# Shaping a minibinder for an isochorismatase-like protein

The binder covers two neighboring helical stretches and a short loop on its target, an isochorismatase-like domain-containing protein. Alanine, valine and leucine occupy the middle of this surface, with polar and charged residues around them. The 66-residue minibinder meets it mainly through its second and third helices.

Target sequence: MAYYAPQSHLRQEPIRNPHTACALFIDTQNYNCHRDGAIYKKLEGSSRAEDPGVSYFFSRLESVCKPAWVALQTLCRTSGVEVMYTVIQSLTKDGRDRSQDYVISGFHVPPGCWDAQVIDELGPGPDEMVLPKTSSSVFNSTNIDFILRSMGKRHLILAGCVTDQCVAHAVMDACDLGYCVTLLPDATATYSPQRQEAALAAIGGYCRMRTVEQLAEELNKQKTQLPPLTAAAEAAPQDED

Starting binder sequence: GMEELLERVKEALAEENPDPNEVRDILVEIVKAVLKDGPEILNPDSPLFKDLFELQKAASEFLAKN

Every structure and every effect on binding described here is computed, not measured. Each candidate makes one substitution in the working design, the best sequence so far, and is compared with it. Target residues are marked as such, and all others belong to the binder.

## The helical face and its edge

What does Leu52→Gln do to a third-helix leucine that only grazes target Val70 and Thr74? The candidate scores far below the starting design, and the glutamine cannot be placed reliably. The leucine may supply nonpolar bulk that supports the binder's fold despite its light contact with the target.

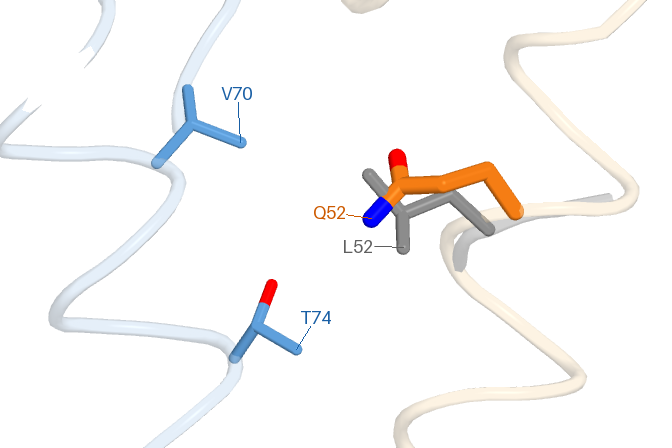
Leu52→Gln laid onto the earlier pose near target Val70 and Thr74, with the old side chain gray, the new one orange and target residues blue. The close-ups each come from a single predicted structure, whose polar contacts are dashed; some don't hold up in repeat predictions, and the text doesn't count them.

How does Val31→Ile fare, where the second helix rests against target Leu75? It ranks far higher and becomes the working design. Isoleucine keeps that contact and also reaches target Ala216, although Ser60 stops leaning on target Arg77. The extra carbon probably fills a nonpolar space between the target's helices.

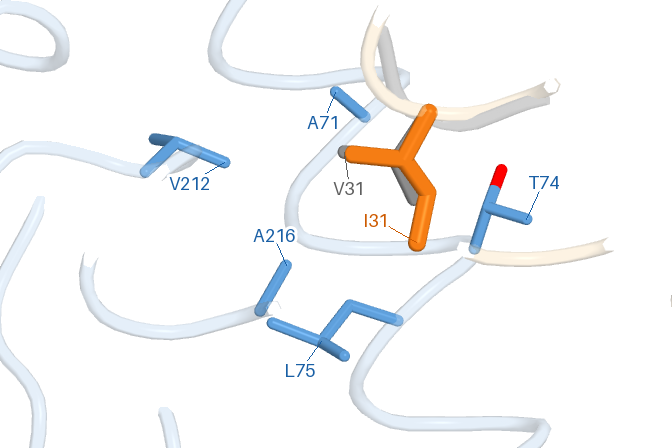
Val31→Ile among target Ala71, Thr74, Leu75, Val212 and Ala216.

What follows from Arg24→Glu, given that this second-helix arginine lies against target Lys223, another positive charge? The calculation strongly disfavors it. Glutamate forms a salt bridge with that lysine, but Asp25 loses its hydrogen bond to target Asn220. That loss may contribute, and pairing opposite charges is evidently no guarantee of a better prediction.

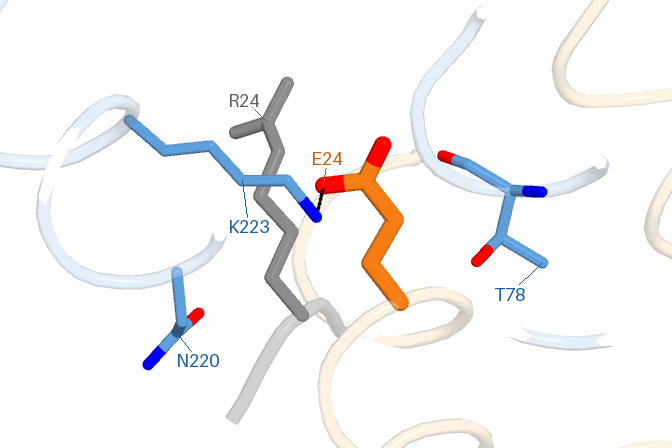
Arg24→Glu beside target Thr78, Asn220 and Lys223.

What if Arg24→Met replaces the arginine beside target Lys223 with a flexible, neutral chain? This candidate is predicted to bind far worse. Methionine merely brushes target Ser79 and Asn220, so it appears to offer little in exchange for the arginine.

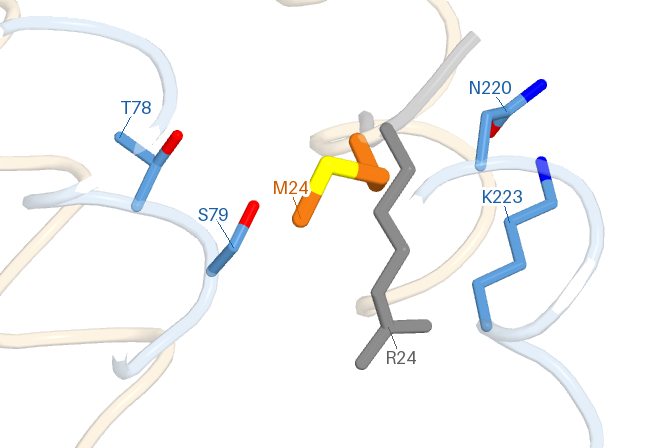
Arg24→Met with target Thr78, Ser79, Asn220 and Lys223.

How does an aromatic ring, Arg24→Tyr, compare at the same contact with target Lys223? It ranks far lower, and Arg24 stays. The tyrosine's position is too uncertain for contacts to explain the result.

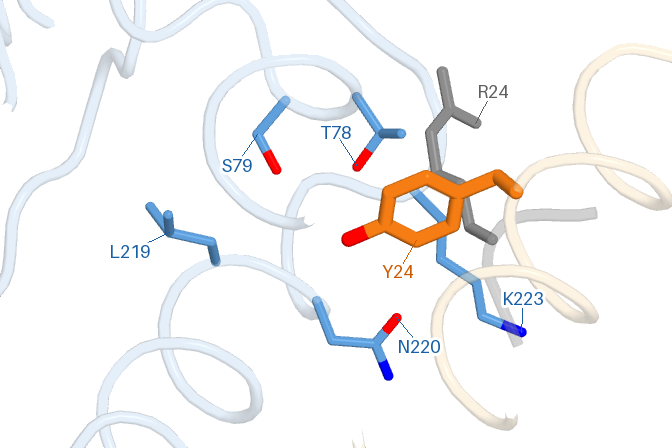
Arg24→Tyr near target Thr78, Ser79, Leu219, Asn220 and Lys223.

## Along the target helix from Glu62 to Thr78

Does Pro39→Leu matter, where a second-helix proline sits against target Pro67? The two designs score about the same, so proline remains. Leucine makes only glancing contact with target Glu62, which suggests that this position contributes little to the interface.

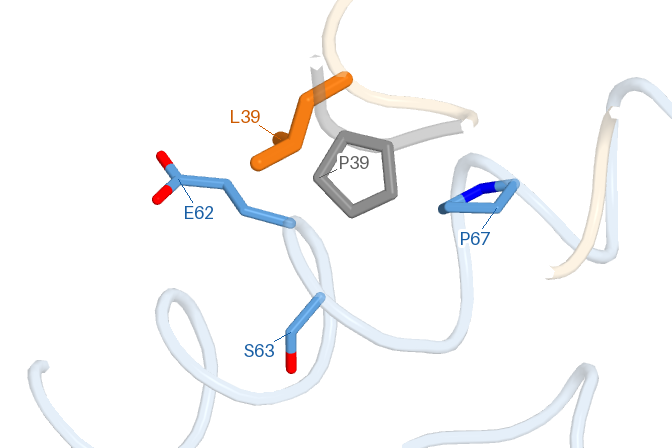
Pro39→Leu beside target Glu62, Ser63 and Pro67.

What comes of Ala59→Leu, which enlarges a third-helix residue just within reach of target Thr78? The ranking hardly moves, and alanine is kept. Leucine does settle against the threonine, but perhaps adds little where Leu27 and Leu63 already cover it.

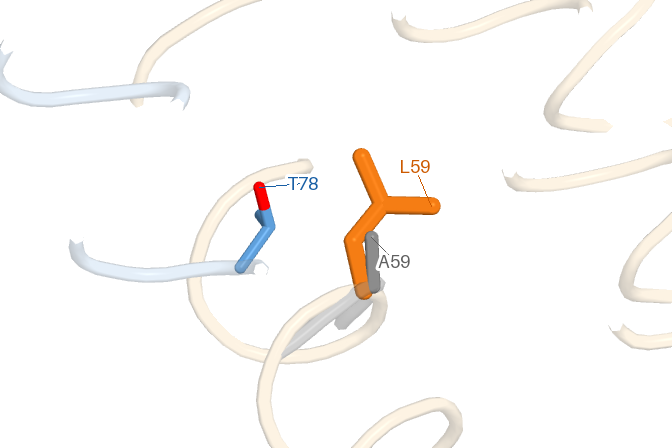
Ala59→Leu next to target Thr78.

What happens when Leu27→Glu puts a charge in place of the second-helix leucine lying on target Thr78? The candidate underperforms in silico by a wide margin. Glutamate still meets the threonine, but Asp25 and Val28 lose their contacts with target Asn220, and Ile31 loses target Ala216. Meanwhile, Phe53 comes against target Gly123 and Ser60 against target Arg77. The charge seems to shift the binder toward the loop and away from one target helix.

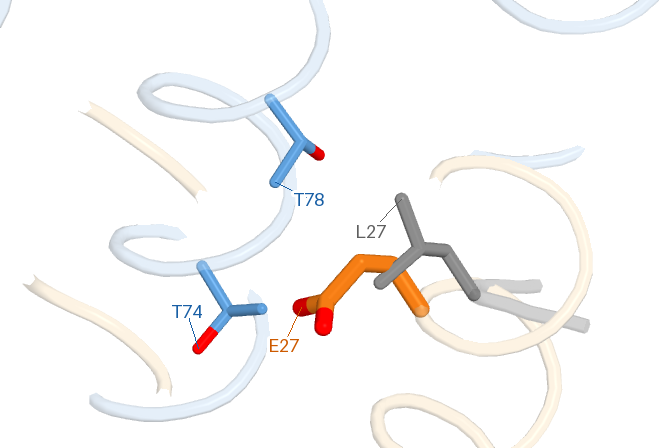
Leu27→Glu with target Thr74 and Thr78.

How does Leu42→Ile affect the end of the second helix, where leucine nestles against target Lys66, Pro67 and Val70? It scores above the working design and is carried forward. Isoleucine touches the same residues, so the contacts alone do not explain the gain. Branching closer to the backbone may fit this spot better.

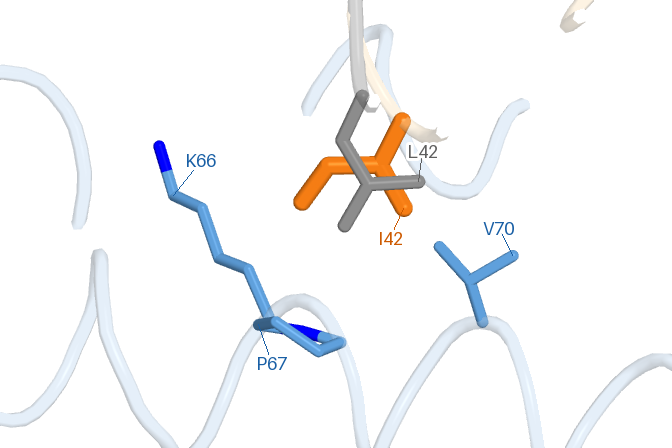
Leu42→Ile against target Lys66, Pro67 and Val70.

## The nonpolar center and its charged rim

What is the effect of Leu35→Tyr on a second-helix leucine lodged among target Ala68, Ala71, Val212 and Glu213? Predicted binding is far worse. Tyrosine gains a hydrogen bond to target Asp186 and keeps the other contacts except target Ala71. Its long, flat ring probably fits this hollow less well than leucine does.

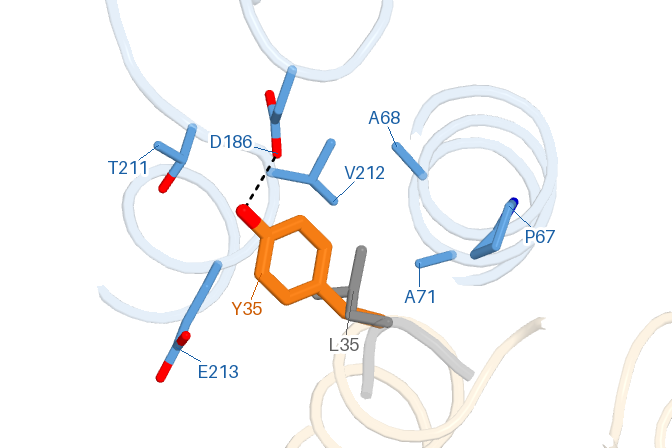
Leu35→Tyr among target Ala68, Ala71, Asp186, Val212 and Glu213.

With Ile42 in place and Arg24 still against target Lys223, how does Arg24→Met fare? It ranks lower, so arginine is retained. Methionine now rests on target Asn220, and the like-charge pairing is gone. The contacts leave the preference for arginine unexplained.

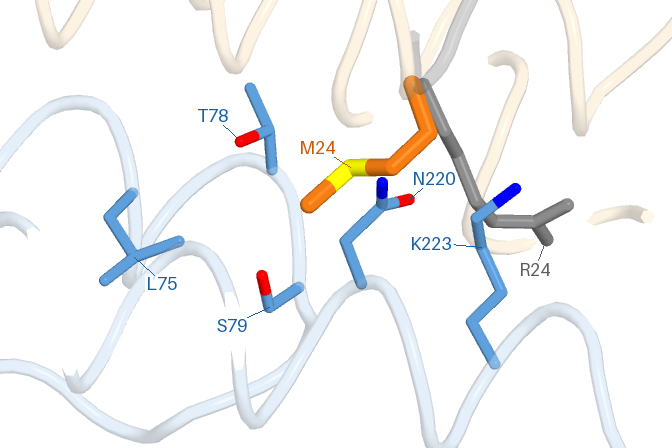
Arg24→Met near target Leu75, Thr78, Ser79, Asn220 and Lys223.

What does Gln56→Glu change, where a third-helix glutamine lies on target Thr74 and hydrogen-bonds to it and to target Arg77? The calculation has no clear preference, and glutamine stays. Glutamate keeps the bond to the threonine and forms a salt bridge with the arginine. The cost of drawing a charge partly out of water may offset the added attraction.

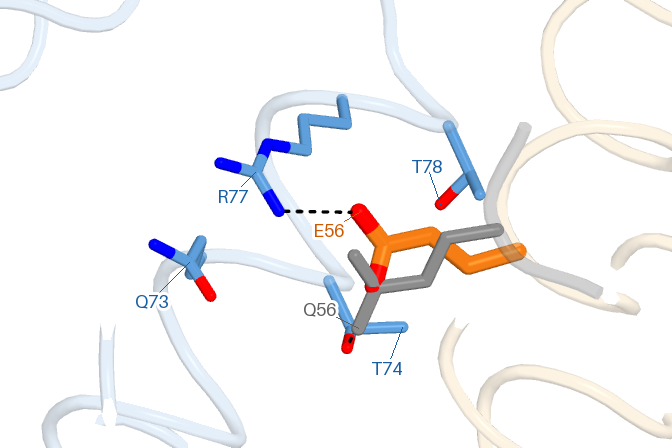
Gln56→Glu beside target Gln73, Thr74, Arg77 and Thr78.

What about Lys32→Phe, at a second-helix lysine that runs alongside target Glu213 and forms a salt bridge with target Glu217? It scores below the working design. The ring touches both glutamates but cannot pair with their charges. Asp25 also loses its hydrogen bond to target Asn220, and Ile31 its contact with target Ala216. The lysine likely helps hold the binder against this acidic rim.

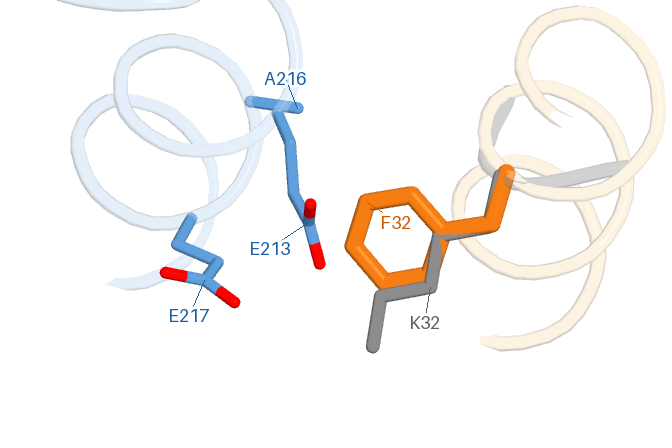
Lys32→Phe with target Glu213, Ala216 and Glu217.

## The target's loop and the helix beside it

How does Phe53→Lys play out, where a third-helix ring skims target Gln73, Arg77, Glu121 and Leu122? The candidate outperforms the working design in silico and replaces it. Lysine hydrogen-bonds to target Gln73 and to the backbone of target Glu121 and Leu122, while Asn21 gains contact with target Lys223. Unlike the ring, lysine can donate hydrogen bonds to exposed oxygens, which plausibly outweighs repulsion from nearby target Arg77.

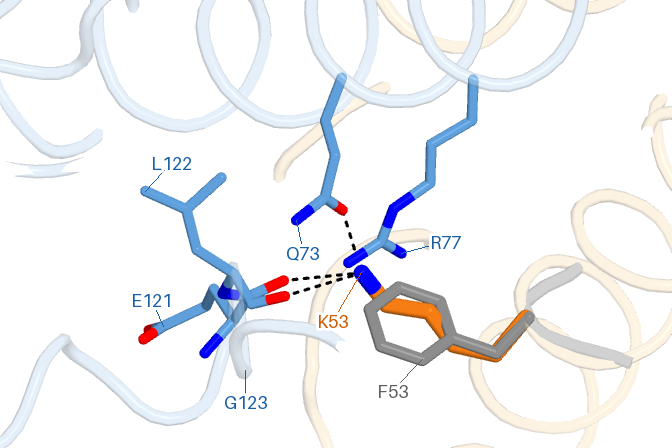
Phe53→Lys among target Gln73, Arg77, Glu121, Leu122 and Gly123.

What results when Ile42→Val shortens the side chain that meets target Lys66, Pro67 and Val70? The designs rank about equally, and isoleucine is kept. Valine retains only the contact with target Val70. Both residues branch next to the backbone, so shape may matter more here than reach.

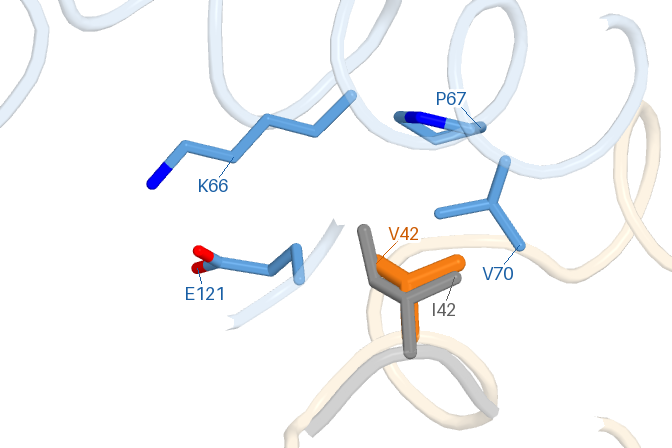
Ile42→Val near target Lys66, Pro67, Val70 and Glu121.

## The interface as a whole

The best design of the series carries Val31→Ile + Leu42→Ile + Phe53→Lys. It ranks far higher than the start, and its interface is predicted with confidence.

Final binder sequence: GMEELLERVKEALAEENPDPNEVRDILVEIIKAVLKDGPEIINPDSPLFKDLKELQKAASEFLAKN

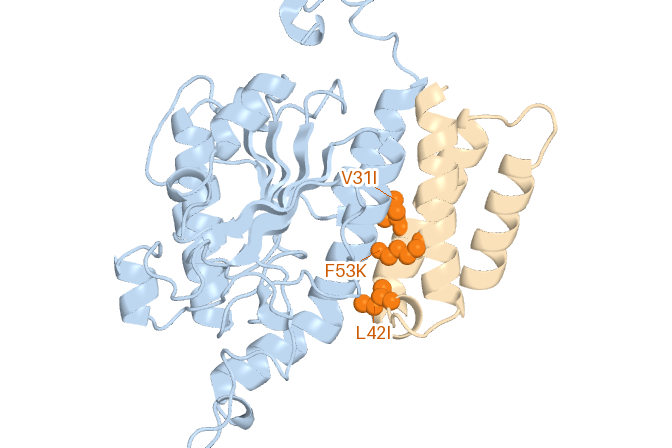
The final complex, with the target pale blue, the binder pale orange and the side chains that differ from the start as orange spheres.

What does this target want from a binder? The predictions favor an aliphatic stripe along the second helix: Leu27 on target Thr78, Ile31 and Leu35 spanning the target's helices, and isoleucine or valine at position 42. Val34 completes the stripe in the modelled structure, though no candidate tests it.

Around that stripe, the predictions favor polar side chains: Lys32 paired with target Glu217, Lys53 bonded to the backbone of the target's loop, and glutamine or glutamate at position 56 facing target Thr74 and Arg77. Arginine is preferred at position 24 despite the neighboring positive charge, while leucine at position 39 or 59 makes little difference.

The calculations argue against glutamate at position 27, glutamine in place of Leu52, and the aromatic rings tried at positions 24, 32 and 35. They also suggest weighing any new salt bridge or hydrogen bond against the contacts it displaces.